Mutations in a nanobody directed at a Micromonas protein-tyrosine-phosphatase

Target sequence: MTDYHAEGVKLLALQDQPGPGSIYEDVSPIFRLPNGGTFFIGNIRAASNKATLQANGITHVINAQDPDTQNFFEDDESFTYLRFPIAHWWRSKEDMNSHVGVRRYFAPLFAFVEKALRAGKNVMVHCLAGAHRAGTSGVALAMYYLRLSAIQGTMFVKERRPIVDPIGSFPELLKRLDAALQDLKKINALVAKEKLAKAKAETAA

Starting nanobody sequence: QVQLQESGGGLVQPGGSLRLSCAASGSLSGILTMGWYRQPPGKQREWVATITRNGNTYYADSVKGRFAISRDNAKNTVYLQMNDLKPEDTAVYYCNALDERGNSWGQGTQVTVSS

Co-folded model of the target and the binder:
Amino acid sequence: MTDYHAEGVKLLALQDQPGPGSIYEDVSPIFRLPNGGTFFIGNIRAASNKATLQANGITHVINAQDPDTQNFFEDDESFTYLRFPIAHWWRSKEDMNSHVGVRRYFAPLFAFVEKALRAGKNVMVHCLAGAHRAGTSGVALAMYYLRLSAIQGTMFVKERRPIVDPIGSFPELLKRLDAALQDLKKINALVAKEKLAKAKAETAA
Amino acid sequence: QVQLQESGGGLVQPGGSLRLSCAASGSLSGILTMGWYRQPPGKQREWVATITRNGNTYYADSVKGRFAISRDNAKNTVYLQMNDLKPEDTAVYYCNALDERGNSWGQGTQVTVSS
Repeated sequence: MTDYHAEGVKLLALQDQPGPGSIYEDVSPIFRLPNGGTFFIGNIRAASNKATLQANGITHVINAQDPDTQNFFEDDESFTYLRFPIAHWWRSKEDMNSHVGVRRYFAPLFAFVEKALRAGKNVMVHCLAGAHRAGTSGVALAMYYLRLSAIQGTMFVKERRPIVDPIGSFPELLKRLDAALQDLKKINALVAKEKLAKAKAETAA
Repeated sequence: QVQLQESGGGLVQPGGSLRLSCAASGSLSGILTMGWYRQPPGKQREWVATITRNGNTYYADSVKGRFAISRDNAKNTVYLQMNDLKPEDTAVYYCNALDERGNSWGQGTQVTVSS
């Protein structure tokens, strides 16, 4: 069983070492919506530093750590929080073996980010190092909003934050999300065809 | 990369005002935020103000109510209006732009507030 906290501690220690070739930023921009806000992935140092959040225009924070971890500015009305403890996805009350269950599991994350980005607000997901738990959350968001496969989404996010690495059970979670998003695409295409056919029949009558 | 050129620094008495300008050139379409940082003598660089792509503005607590950041998209220029200047505002001021590749910095402009 992967101890994501312990792996994050190792990576965060590397981010603290100055020197040539350091590529570990506290916070990284990943994607933006046209005419909308920007989505970021960050570590605990970014999440605990109000000036860093403000310098990046971040007002919406997703904590991907375990549920008992601190939200540093939760009492500040300038910040809006969501908890998404992704390491324990297998404990979800949703049926994670079904496409609908997987989509329902991710729905709060996707809705929180969509509402903020469409309002022109910037959003950050974080964990300890911004690599495994927050990284996987970011890959899921890239898959959903940019219509990418699990592989494409992982590559897209790693290009922008190289330490992102869905390890442990996260590859299986992303595989299930990929399948669930493909199923949704098929359903949406069928609904659109039925609506078009109904509209044509009504016009011809 | 984005190239940034600051101007408008100088010597001013306490209580005075200055307006800093930052002209941006190069690959501008990917800019997500622009802003100002400052490095006081003997101290680390600290954040001052940010303006996002969508026009939202944010300020460090030490400058709120005294400084105002703005942008002229037609000129690709960001401004920092600094009012009620204090000796502790003395610093080299750096323009900053963030894009998907990271941060770009200007050369800096000196602001000195003599007591």

The site spans target strands (P29–R32, G36–T38, F40, N122), a helical patch (A51, Q54–N56), helical R160 and loops containing G57, T59 and G120. The nanobody meets it with all three CDRs and framework W47. All structures and binding effects here come from computation, not experiment. Numbering is sequential along each chain rather than by an antibody scheme, and residues belong to the binder unless marked as the target's.

1. T33V and Y59L replace a CDR1 residue grazing target A55 and N56 and a CDR2 residue grazing target Q54. Under these mutations, predicted affinity falls sharply from that of the starting design. No reliable pose emerges, and such faint original contacts do not explain the loss.

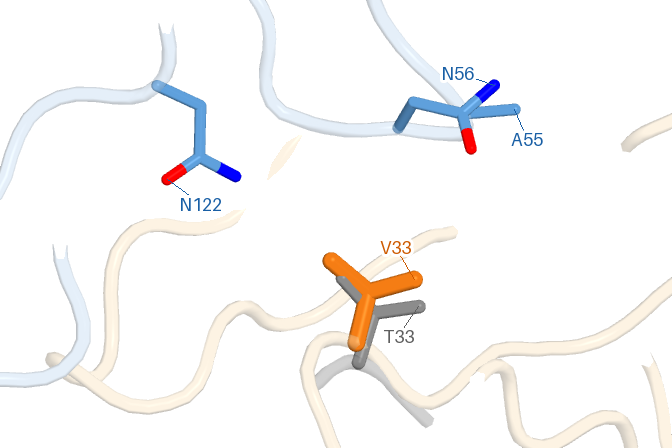
Close-up of T33V with target A55, N56 and N122; in all close-ups the old side chain is gray, the new one orange and target residues blue. Dashes in these pictures mark polar contacts in a single prediction; a bond that most other predictions lack is treated as absent in the text.

2. R53N and N54D alter CDR2, where R53 lies against the like-charged target R32 and N54 against target G120. This mutant greatly underperforms the running best in predicted binding. Its placement is uncertain. An aspartate beside uncharged backbone may cost more than removing the repulsion saves.

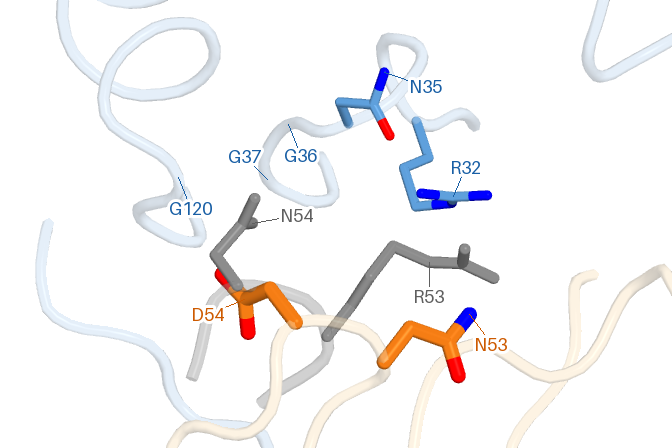
Close-up of R53N and N54D with target R32, G36 and G120.

3. L32W and T50Y change a CDR1 leucine resting on target P29 and R32 and a CDR2 threonine that touches target A55 and hydrogen-bonds to its backbone. With both in place, the binder is expected to bind far worse. It cannot be positioned reliably, perhaps because the large rings crowd close contacts.

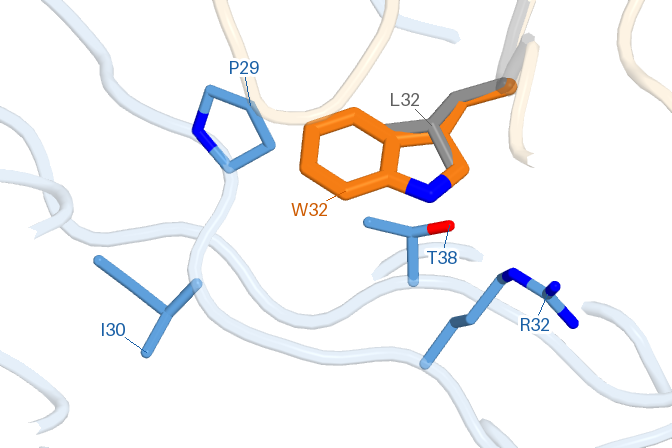
Close-up of L32W, overlaid on the earlier design's pose, with target P29, I30, R32 and T38.

4. L32I and L98F replace the two leucines that meet target P29; L32 also touches target R32, and L98, in CDR3, target F40. The pair is computed to be strongly unfavorable for binding. No dependable pose results. Both replacements are hydrophobic, so shape may matter here.

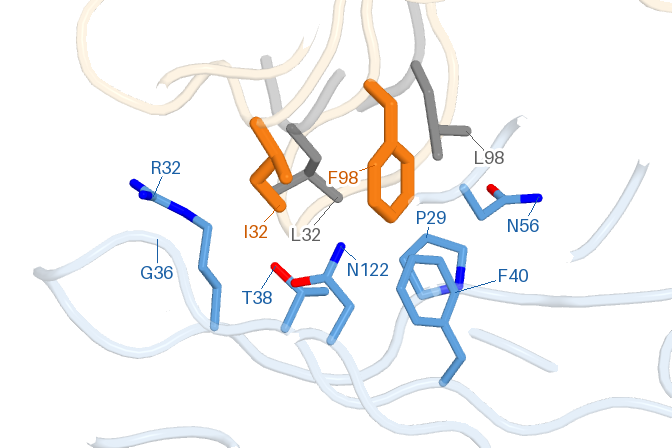
Close-up of L32I and L98F with target P29, R32 and F40.

5. L32H and L98N put polar side chains at those same contacts with target P29, R32 and F40. The mutations are predicted to disfavor complex formation, by a clear but smaller margin. The binding geometry is unresolved. Polar groups would shed water with little compensation against proline and phenylalanine.

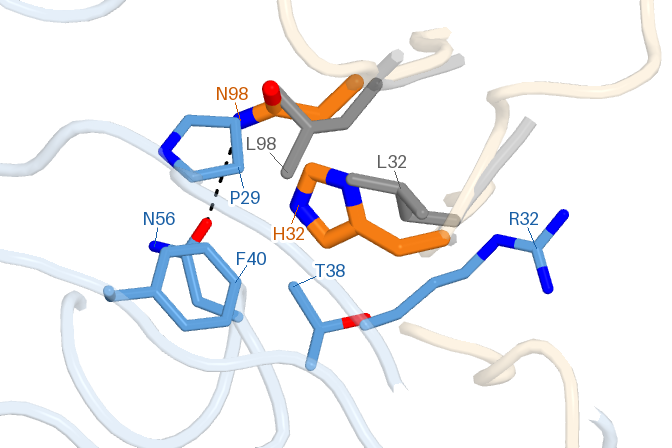
Close-up of L32H and L98N with target P29, R32 and F40.

6. T52I changes a CDR2 residue skimming target G57 and N122, while L98I alters the contact with target P29 and F40. Predicted affinity is greatly diminished versus the running best. The model finds no convincing pose. Even leucine's isomer may fit poorly at 98, although T52I could equally be responsible.

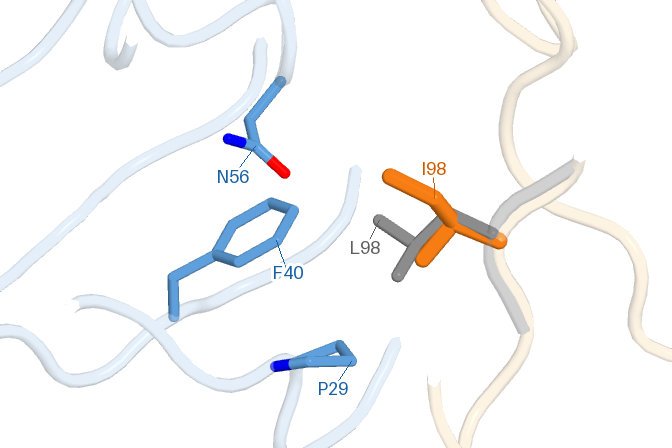
Close-up of L98I, overlaid on the earlier design's pose, with target P29, F40 and N56.

7. R53I replaces the arginine beside target R32, and D99T a CDR3 residue brushing target P29. Under these mutations, modelled affinity rises substantially, and both are carried forward in the new running best. I53 lies against target R32, T99 remains peripheral, and N54 gains a hydrogen bond to the backbone of target G36. Isoleucine plausibly keeps contact with the arginine's hydrocarbon stem without repelling its charge, though D99T may also contribute.

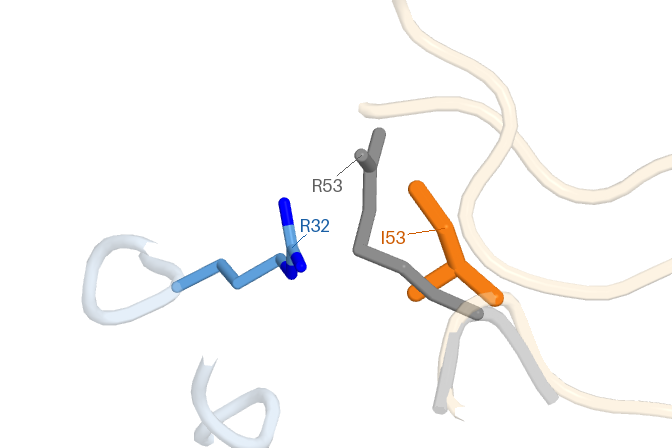
Close-up of R53I with target R32.

8. I53R restores arginine at the contact with target R32. E100S replaces a CDR3 glutamate that began in a salt bridge with target R160 but now only grazes it and target P29. This mutant falls far short of the running best in predicted binding. It lacks a trustworthy pose, consistent with renewed repulsion, although the serine's effect is not separable.

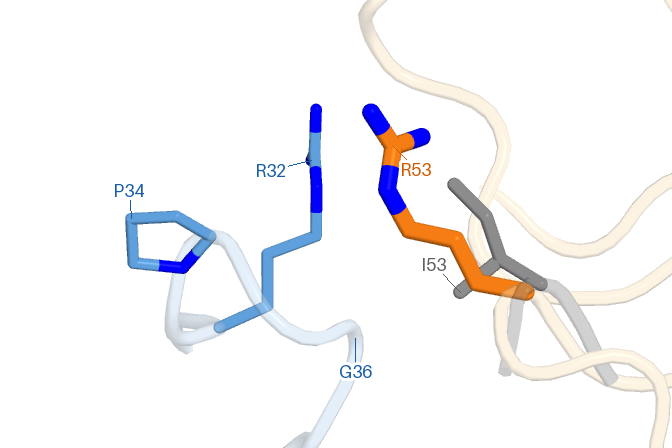
Close-up of I53R with target R32, P34 and G36.

9. Y58N and L98M replace a CDR2 ring lying across target Q54, G57 and T59 and the leucine on target P29 and F40. With these in place, the binder is expected to bind much worse. Its orientation is uncertain. Asparagine probably covers less surface than tyrosine, and flexible methionine may fit less snugly than leucine.

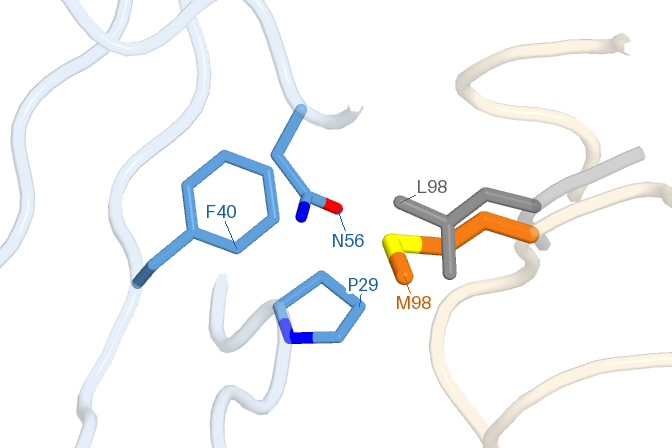
Close-up of L98M with target P29, F40 and N56.

10. N54S changes the residue that hydrogen-bonds to target G36 and touches target G120, while Y58T removes the ring from target Q54, G57 and T59. The combination is computed to be highly unfavorable for binding. No credible pose is obtained. Both side chains are shorter and may fail to reach their partners.

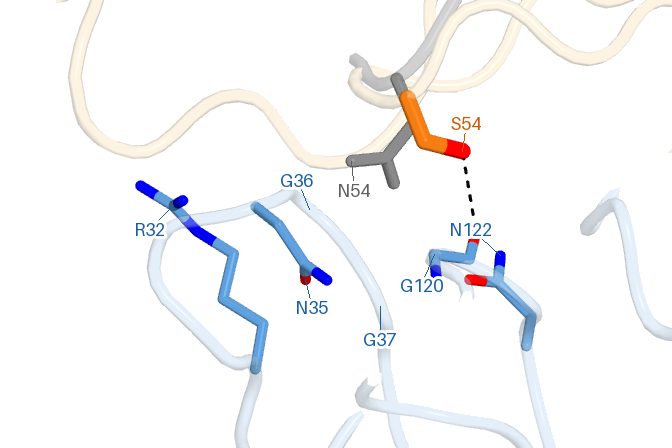
Close-up of N54S with target G36, G120 and N122.

11. T50D replaces the threonine bonded to the backbone of target A55, and L98F the leucine against target P29 and F40. Together they are predicted to strongly disfavor complex formation. The complex is poorly defined. Aspartate would bring a charge against alanine and cannot donate threonine's hydrogen bond, while phenylalanine may be too bulky.

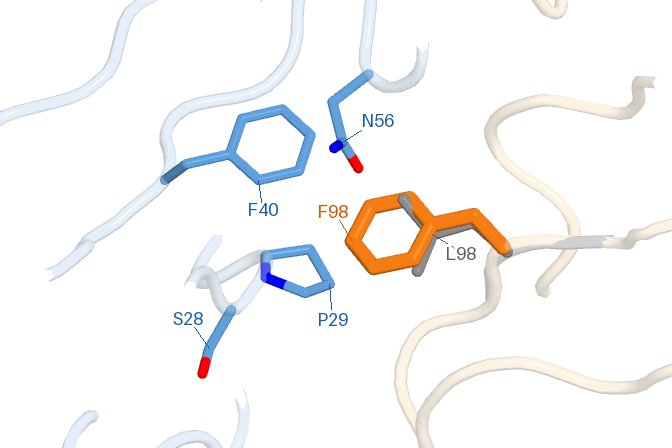
Close-up of L98F, overlaid on the earlier design's pose, with target P29, F40 and N56.

12. T33S and E100F change two marginal contacts, the first with target A55 and N56, the second with target P29 and R160. Predicted affinity is greatly improved over the running best, and both mutations are carried forward. S33 only skims target A55, whereas F100 settles against target P29, I30 and F31. The ring probably buries nonpolar surface that glutamate left unused, although neither mutation is tested alone.

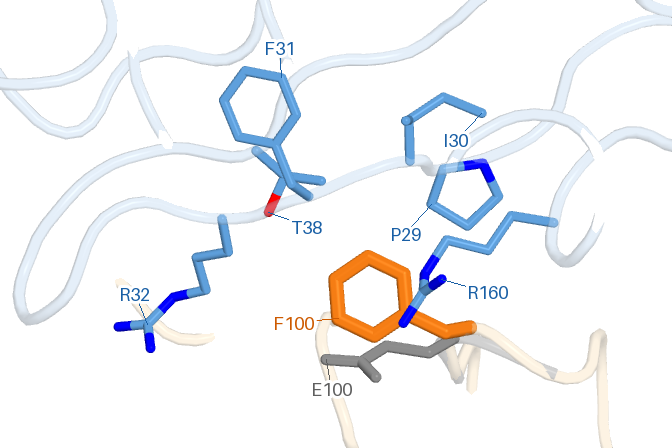
Close-up of E100F with target P29, I30, F31 and R160.

13. I53D replaces the isoleucine on target R32, and T99Y the threonine brushing target P29. Under these mutations, computed affinity drops steeply. D53 forms a salt bridge with target R32, Y99 stays peripheral, and R101 gains a hydrogen bond to the backbone of target E159. However, N54 trades its bond to target G36 for one to the backbone of target G120, losing its packing there, and Y58 loses target T59. The new polar pairings apparently do not repay this rearrangement.

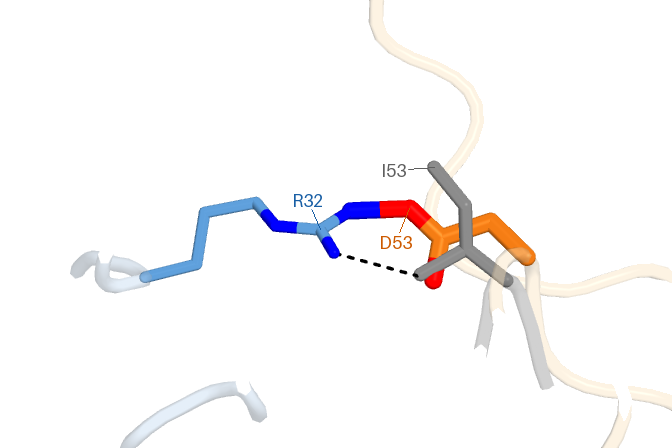
Close-up of I53D with target R32.

14. S33A changes the light contact with target A55, and Y58M the broad one with target Q54, G57 and T59. This mutant trails the running best badly in predicted binding. It has no reliable pose. Like asparagine and threonine, methionine lacks the flat ring that may suit this surface, though S33A could share the cost.

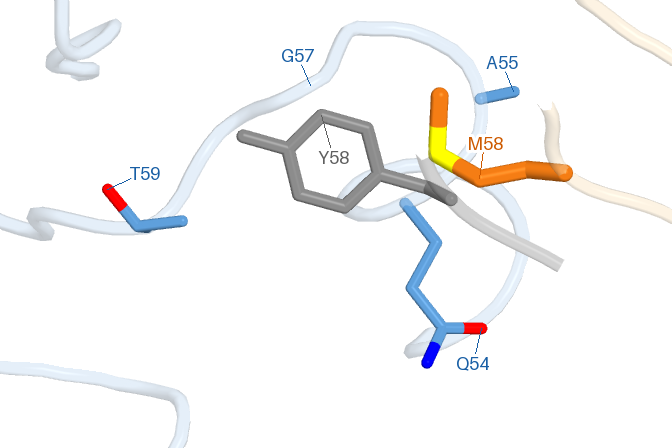
Close-up of Y58M with target Q54, A55, G57 and T59.

15. Y59F alters a residue grazing target Q54, and L98D the contact with target P29 and F40. With both in place, the binder is expected to bind far worse. Its position cannot be assigned with confidence. Burying a carboxylate against nonpolar residues seems a likelier cause than losing a peripheral hydroxyl.

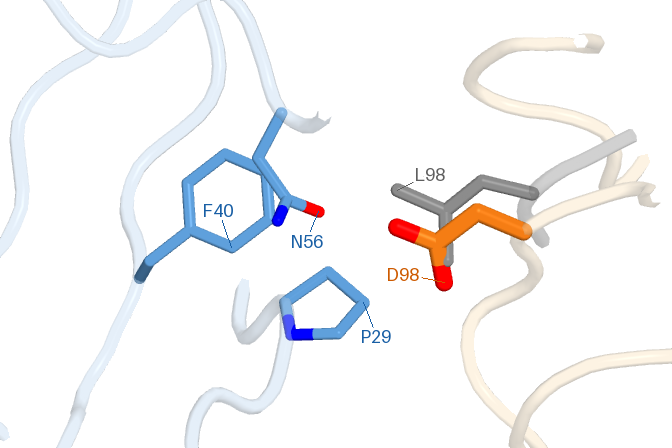
Close-up of L98D with target P29, F40 and N56.

16. L32P and S33A alter neighboring CDR1 residues, one resting on target P29 and R32, the other skimming target A55. The pair is computed to be strongly unfavorable for binding. P32 contacts target T38 instead of leucine's partners, while A33 still grazes target A55. Losing the leucine's packing probably matters, and proline may also reshape the loop.

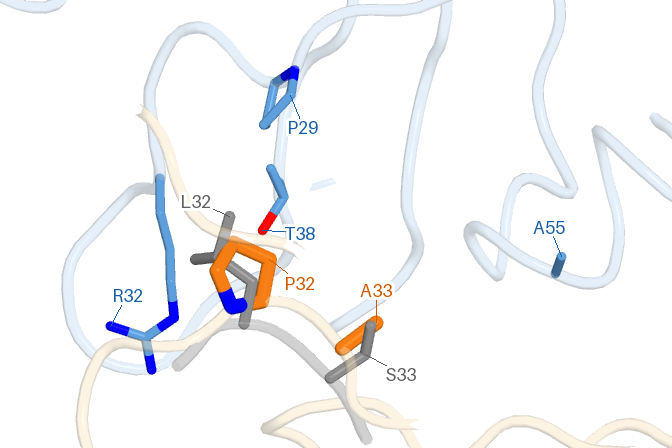
Close-up of L32P and S33A with target P29, R32, T38 and A55.

The best design overall is mutant 12, which carries T33S, R53I, D99T and E100F. Its interface is modelled with confidence, and it is predicted to bind far better than the starting nanobody.

Final sequence: QVQLQESGGGLVQPGGSLRLSCAASGSLSGILSMGWYRQPPGKQREWVATITINGNTYYADSVKGRFAISRDNAKNTVYLQMNDLKPEDTAVYYCNALTFRGNSWGQGTQVTVSS

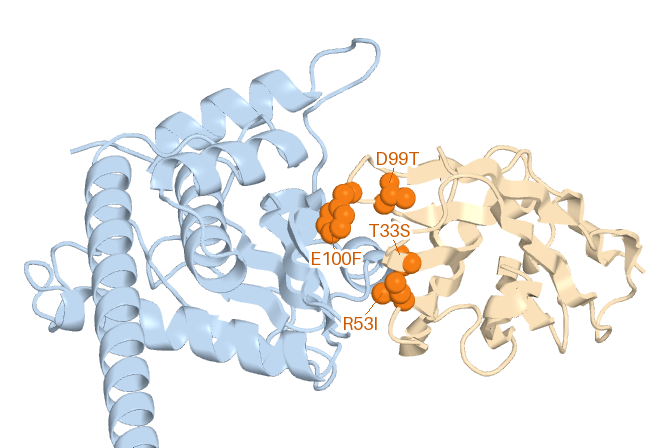
The whole final complex, with the target pale blue, the binder pale orange and side chains that differ from the start as orange spheres.

Against this target, the predictions favor nonpolar coverage of the P29–R32 strand and nearby F40: leucines at binder positions 32 and 98, phenylalanine at 100, and uncharged isoleucine at 53. They also favor keeping the neutral polar T50, N54 and N56, which hydrogen-bond to the backbone of target A55, G36 and G120, respectively. Aromatic Y58 covers target Q54, G57 and T59, while W47, never varied, lies on the target's helical patch.

The predictions disfavor either charge at 53, aspartate at 50, 54 or 98, a bulky ring at 50, loss of the ring at 58, and every tested replacement of L32 or L98. Because all mutations come in pairs, these single-position preferences remain inferences, but they point to close-fitting nonpolar contacts and backbone hydrogen bonds over salt bridges.